# Editing a minibinder against a ferritin-like protein

The target was a ferritin-like domain-containing protein from Bacteroidota.

Target sequence: MKKTQSDAHHQGNGHSAKKKSDVAHGLHALFVNELRDIYWAENALTKAIPGMIKNATSKELVAALTGHLEETKEQVTRLEEVFSLFNEKVEGKKCEAMAGLIKEAEEIMENTEKGTVRDAGIILAAQKVEHYEIATYGTLLSFAKTLGEDEAADLLQKSLSEEMGADVKLTEIAEAHINEDAMEAA

Starting binder sequence: QEELVRFIQAALTLPVDPDDPLFFKFSGNIDVFIYADGMIIVVDKKEEEVTFFDPATNELLTRDEYEALQ

Structure prediction before any mutation:
């Protein structure tokens, strides 16, 4: 009779022993569900960024948002590659967090005057988006490494690095003059 | 610049969805956005310059020039 108990060293009673493959199955499903969530989110963001560009005044902000739109489109394609590596169907699952962040960005743009105040508001909204993405990609990267999926981990690392760079760029733009100019425009 | 103007003129024949403006990578550094309300933004990502295309004159305007026409 074959045992189903893992052959790994374990510390305690047999009630807690599980094979590594069982943990990977549970983590695999969680990873795929979150992959579908961020896939929806990135697609929604590609549709939202052009509105932010139109509403921005500072040339530095317009350029940063434009470059990040291109990065975001590449991140969508990169996620499709990750789905393929896992032999999973490419599909999104509505990301309520990103939908809420986009709605709040739209409200900020509607409720501010065009100029440096709106630019400050756009940066506020965009940085919230970046930090959501940094958190999500950081976790997905950790999951991919735990699952032993090194090729997926490399792709997710690239996206994480791009989001961190976008966040740093937005902080630099805000602190160079936009926040102070917005105070004076009031 | 003449090639960019011809490109934009050709792109203006395409329908524009109010919820999904047209986006073109004209070159490695120059992107073009065409919005349903007629705003046309040209971004030079290398120089961080932003200009606006005026279809009445086929000219690229600075923001100050563009806002003066509004």
């Amino acid at each position: 009779m074959k045992k189903t108990q893992s052959d790994a060293h374990h510390q305690g009673n047999g009630h807690s022993a599980k094979k590594k493959s069982d943990v990977a199955h549970g983590l695999h499903a969680l990873f795929v569900n979150e992959l579908r969530d961020i896939y929806w989110a990135e697609n929604a963001l590609t549709k939202a960024i052009p509105g932010m560009i139109k509403n921005a005044t500072s040339k530095e902000l317009v350029a940063a948002l434009t470059g990040h739109l291109e990065e975001t489109k590449e991140q969508v394609t990169r996620l499709e590659e990750v789905f393929s590596l896992f032999n999973e169907k490419v599909e999104g699952k509505k990301c309520e967090a990103m939908a809420g962040l986009i709605k709040e960005a739209e409200e900020i743009m509607e409720n501010t005057e065009k100029g440096t105040v709106r630019d400050a508001g756009i940066i506020l909204a965009a940085q919230k988006v970046e930090h959501y993405e940094i958190a999500t990609y950081g976790t997905l990267l950790s999951f991919a490494k735990t699952l032993g999926e090194d090729e997926a981990a490399d792709l997710l690392q690239k996206s994480l690095s791009e989001e961190m760079g976008a966040d740093v760029k937005l902080t630099e733009i805000a602190e160079a003059h936009i926040n102070e100019d917005a105070m004076e425009a009031a | 610049q003449e090639e960019l103007v011809r490109f934009i003129q050709a792109a203006l024949t395409l329908p524009v969805d109010p919820d999904d403006p047209l986006f073109f990578k004209f070159s490695g550094n120059i992107d073009v956005f065409i919005y349903a309300d007629g705003m046309i933004i040209v971004v030079d990502k290398k120089e961080e310059e932003v200009t606006f295309f005026d279809p009445a004159t086929n000219e690229l305007l600075t923001r100050d020039e563009y806002e003066a026409l509004q």

All structures and outcomes below were computed, and none was confirmed by experiment.

## Design 1: D to P at position 31

The predicted effect of this edit on affinity was strongly detrimental. In the starting binder, D31 on strand 2 rested against target T66, near the like-charged target E70. The variant could not be placed confidently. Proline removed the charge but also a backbone NH, and may have distorted the strand.

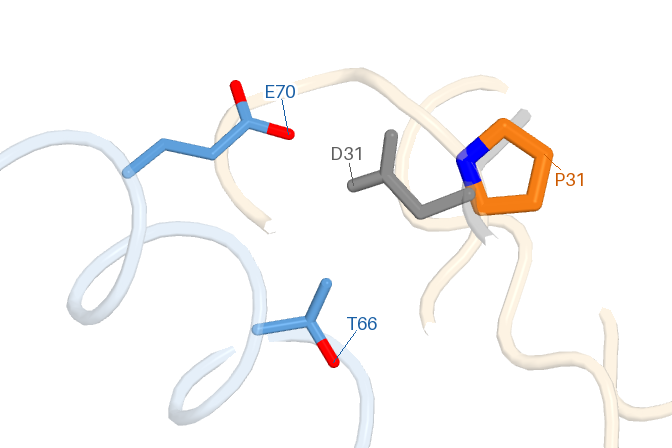
D to P at position 31, overlaid on the earlier pose, with the old side chain gray, the new one orange and target T66 and E70 blue. Throughout, dashed lines are the polar contacts of just the one model drawn; the description keeps to bonds found in a majority of the models.

## Design 2: F to N at position 33, R to I at position 63

Predicted binding by this variant fell far behind that of the starting design, still the current lead. Binder F33 on strand 2 had covered target I53, T66 and L69, while R63 on helix 2 had hydrogen-bonded to the backbone of target A56 and T57. No reliable pose emerged. Losing either the hydrophobic ring or the hydrogen bonds could have been responsible.

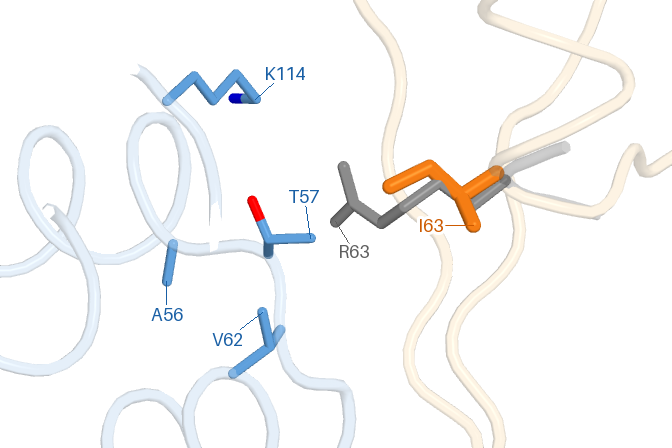
R to I at position 63, overlaid on the earlier pose near target A56, T57 and K114.

## Design 3: L to F at position 60

Carrying this edit, the binder was predicted to bind better and became the current lead. Neither residue at this strand 5 position touched the target steadily. Elsewhere, binder F33 gained packing against target P50, and binder K45 against target E70. The larger ring may have acted indirectly, though the contacts did not show how.

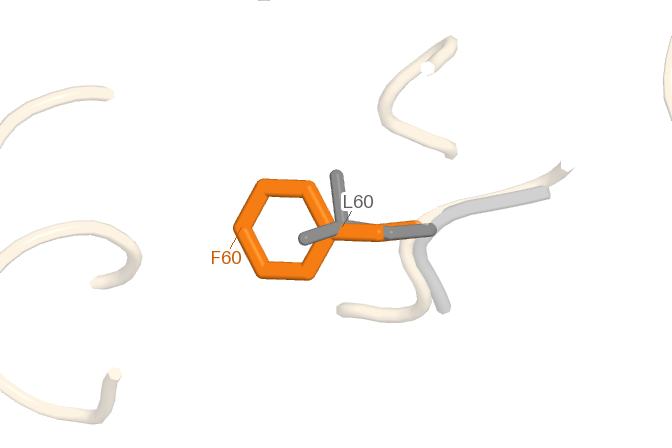
L to F at position 60, with no target residue near enough to draw.

## Design 4: K to Y at position 25, E to Y at position 49

Our model estimated that these edits greatly diminished binding. Binder K25 on strand 1 had formed a salt bridge with target E70, and binder E49 on strand 4 another with target K59. The variant's placement was uncertain. Neutral tyrosines could supply neither charge, a plausible cause, but the two edits were not separated.

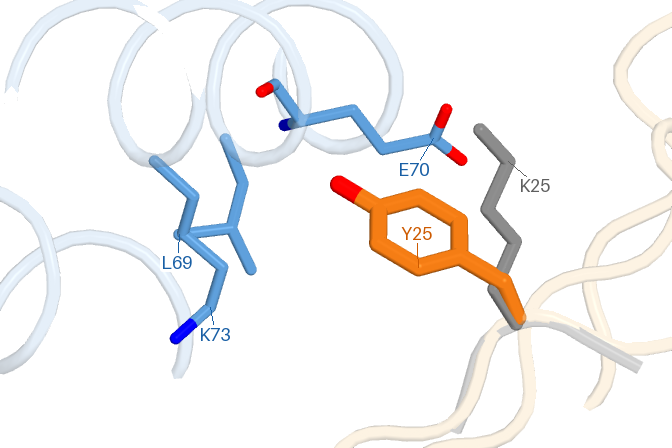
K to Y at position 25, overlaid on the earlier pose near target L69, E70 and K73.

## Design 5: V to K at position 43

Compared with the current lead, this edit was predicted to reduce affinity sharply. Binder V43 on strand 3 had nestled against V62, A63 and T66 of a target helix. The variant found no dependable pose, probably because a long, charged side chain suited this close, largely nonpolar patch poorly.

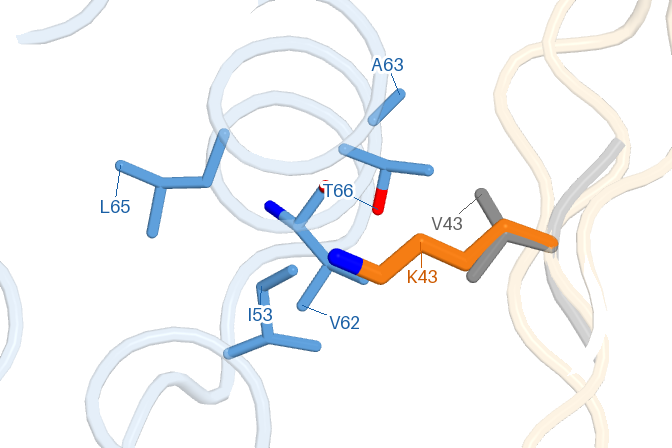
V to K at position 43, overlaid on the earlier pose near target V62, A63 and T66.

## Design 6: D to P at position 20

The computed effect on affinity was severely detrimental. In the current lead, loop residue D20 formed a salt bridge with target K47. Proline both removed the charge and restricted the backbone, and the complex became uncertain. This design alone could not distinguish the two causes.

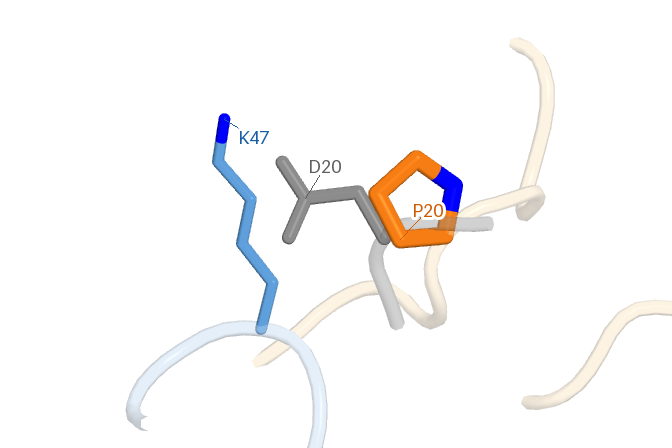
D to P at position 20, beside target K47.

## Design 7: Y to Q at position 35, M to Q at position 39

Modelled binding by this variant trailed the current lead by a wide margin. Binder Y35 on strand 2 had lain against target P50 and K54 and hydrogen-bonded to the P50 backbone. Binder M39 on strand 3 had also touched that lysine. No trustworthy pose remained, suggesting that polar glutamine replaced one or both packing surfaces poorly.

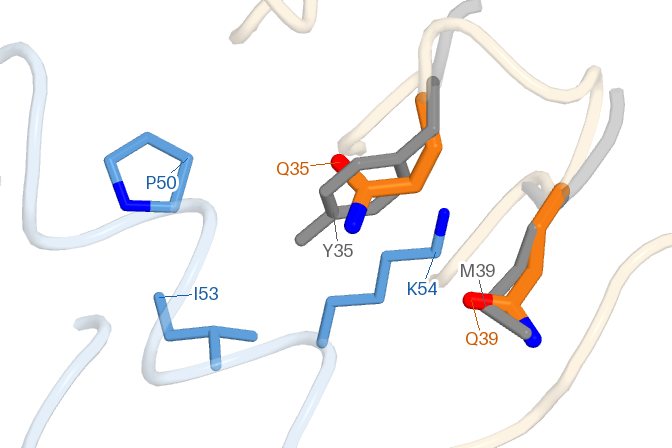
Y to Q at position 35 and M to Q at position 39, overlaid on the earlier pose near target P50, I53 and K54.

## Design 8: Y to W at position 35, K to N at position 45

With these edits, the binder was expected to bind worse than the current lead. W35 still covered target P50 and K54 but lacked tyrosine's backbone hydrogen bond. In a binder loop, K45 had contacted target T66 and formed a salt bridge with target E70, whereas the shorter, neutral N45 only grazed the surface. Binder F33 also lost contact with target P50. Either edit could have caused the decline.

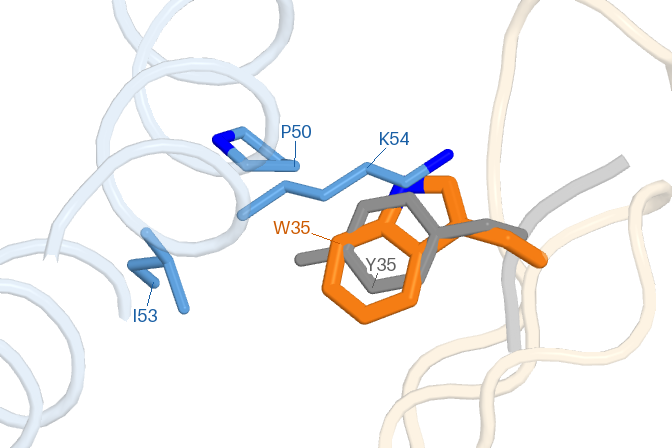
Y to W at position 35, beside target P50, I53 and K54.

## Design 9: P to L at position 21

Our model estimated a large loss of binding. Binder P21 had sat in a loop against target P50, and the variant could not be positioned reliably. Since leucine is also hydrophobic, proline's compact shape or its hold on the loop probably mattered.

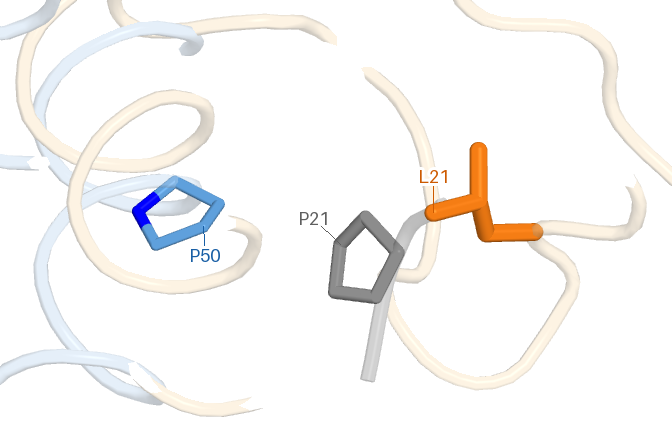
P to L at position 21, overlaid on the earlier pose near target P50.

## Design 10: D to Q at position 37

Relative to the current lead, this edit was predicted to lower affinity greatly. Binder loop residue D37 had formed a salt bridge with target K54. Neutral glutamine left the pose unresolved, suggesting a need for the charge, although aspartate may also have shaped the loop.

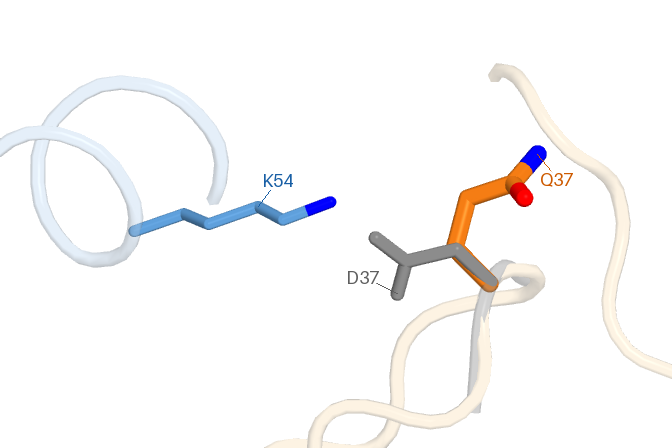
D to Q at position 37, overlaid on the earlier pose near target K54.

## Design 11: F to W at position 23, T to S at position 51

The predicted effect on affinity was beneficial, and both edits joined F60 in the current lead. On strand 1, W23 met the same target residues as phenylalanine: L69, E70 and K73. Position 51 on strand 4 made no lasting contact before or after. Binder K45 lost its packing against target E70 but kept the salt bridge. The broader indole may have covered the leucine and the neighbouring side-chain carbons more fully, but neither edit was tested alone.

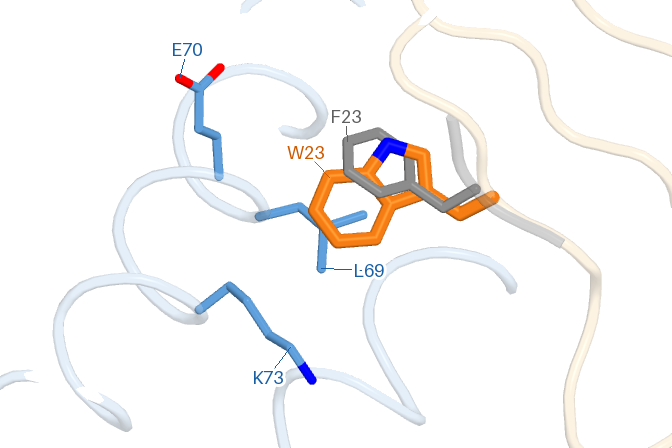
F to W at position 23, beside target L69, E70 and K73.

## Design 12: K to R at position 45

Computed binding by this variant resembled that of the current lead, which kept its lysine. Arginine preserved the salt bridge with target E70 and the packing against target T66. An added contact with target G67 brought no evident gain, so either positive side chain seemed adequate.

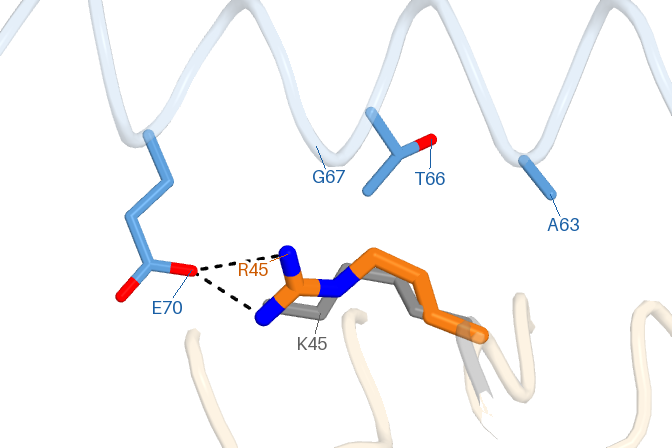
K to R at position 45, beside target T66, G67 and E70.

## Design 13: K to E at position 45

Carrying this edit, the binder was predicted to bind far worse than the current lead. The salt bridge with target E70 vanished and the pose changed. E45 paired with target K73 but lay near the target's acidic E70 and E74, where repulsion probably outweighed the new pairing.

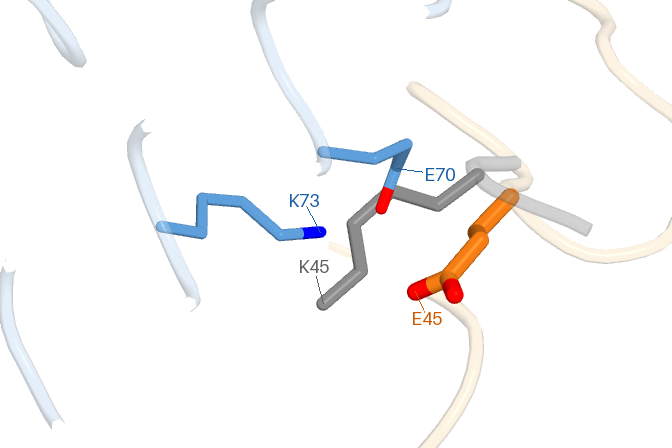
K to E at position 45, with the old binder overlaid on the new pose near target E70 and K73.

## Design 14: Y to Q at position 35

Our model estimated that this edit alone diminished binding severely. Even with binder M39 retained, no convincing pose appeared, so replacing Y35 sufficed for a loss like that in design 7. Tyrosine's ring against target P50 and K54 probably mattered, along with its hydrogen bond.

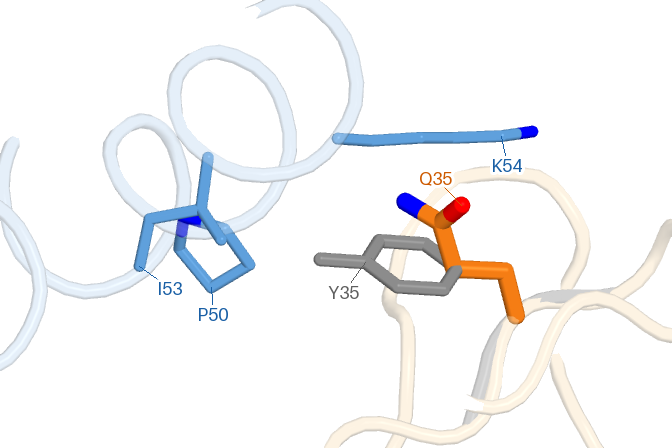
Y to Q at position 35, overlaid on the earlier pose near target P50, I53 and K54.

## Design 15: E to I at position 49, R to H at position 63

Against the current lead, these edits were predicted to reduce affinity. Binder I49 lost the salt bridge to target K59. The shorter H63 gave up the backbone hydrogen bonds to target A56 and T57 and only brushed target T57 and K114. Binder E48 also traded its salt bridge with target K169 for contact with target E60. The decline could not be assigned to one edit.

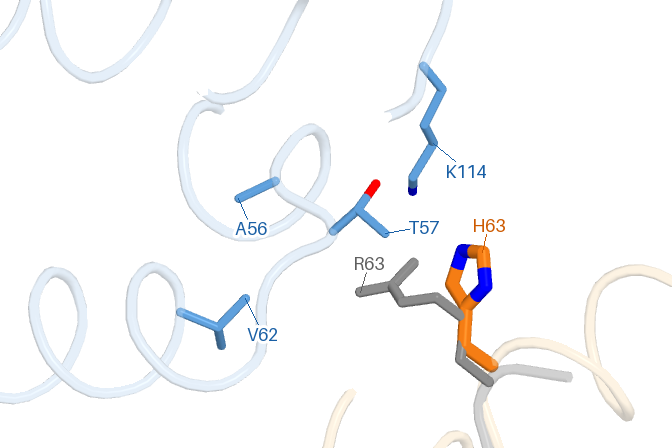
R to H at position 63, beside target A56, T57 and K114.

## Design 16: D to N at position 20

Essentially no effect on affinity was predicted, and the current lead kept D20. Asparagine lost the salt bridge to target K47 and made no stable contact instead. That bridge therefore appeared dispensable, which pointed to backbone restriction as proline's problem in design 6.

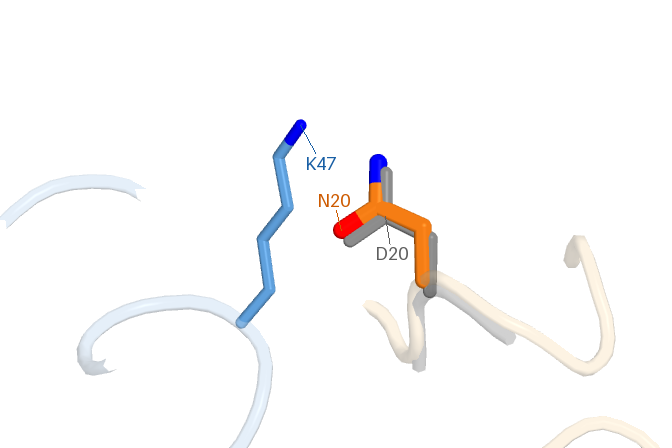
D to N at position 20, beside target K47.

## Design 17: D to S at position 31

Predicted binding by this variant surpassed that of the current lead, and the edit was kept. D31 had pressed against target T66, whereas S31 only skimmed target T66 and E70. Binder K45 shifted its packing from target T66 to E70, and binder E48 gained contact with target E60. Serine may have helped by removing a negative charge near target E70 while, unlike proline, preserving the strand.

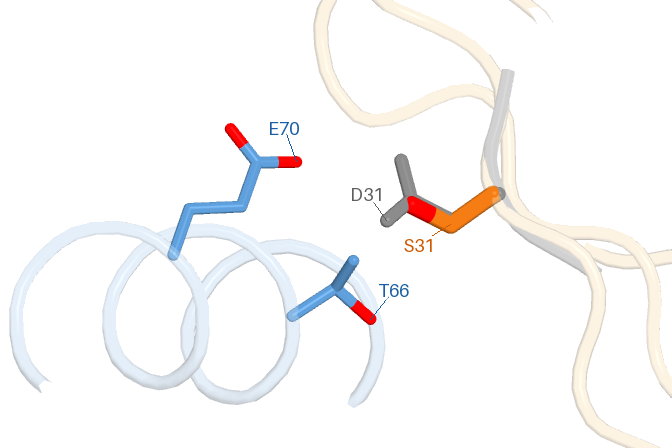
D to S at position 31, beside target T66 and E70.

## The final design

Design 17 was the best overall, with far better predicted binding than the start. It carried F to W at position 23, D to S at position 31, T to S at position 51 and L to F at position 60.

Final binder sequence: QEELVRFIQAALTLPVDPDDPLWFKFSGNISVFIYADGMIIVVDKKEEEVSFFDPATNEFLTRDEYEALQ

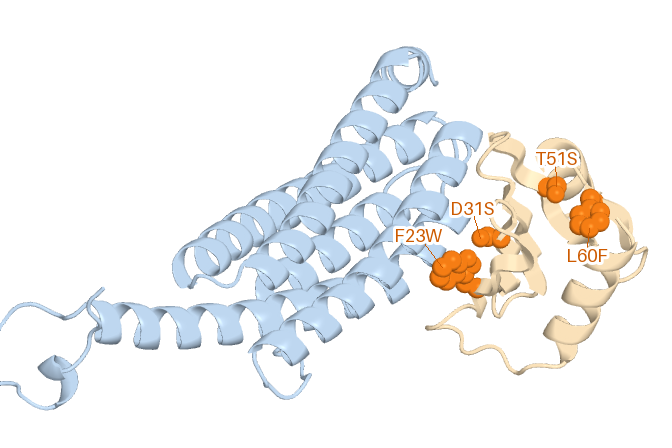
The final complex, with the target pale blue, the binder pale orange and the side chains changed from the start as orange spheres.

## What this target wants from a binder

The predictions favored a sheet presenting nonpolar side chains to the target's helices: W23 against target L69, E70 and K73, F33 over target P50, I53, T66 and L69, and compact V43 and V50 near target V62. Around target P50 they favored binder P21 and Y35, the latter supplying both a ring and a hydrogen bond. Small, neutral S31 and aromatic F60 helped with little or no direct contact.

Complementary charges surrounded this core: binder K25 and K45 met target E70, binder D37 met target K54, and binder E49 met target K59, while binder R63 reached the backbone of a target loop. Arginine served equally at position 45, and position 20 needed no charge. Evidence for positions 23, 25, 33, 49 and 63 came only from paired edits, and V50 was never varied.

The predictions argued against proline at binder positions 20 and 31, lysine at 43, acidic residues facing target E70, and giving up P21, Y35 or D37.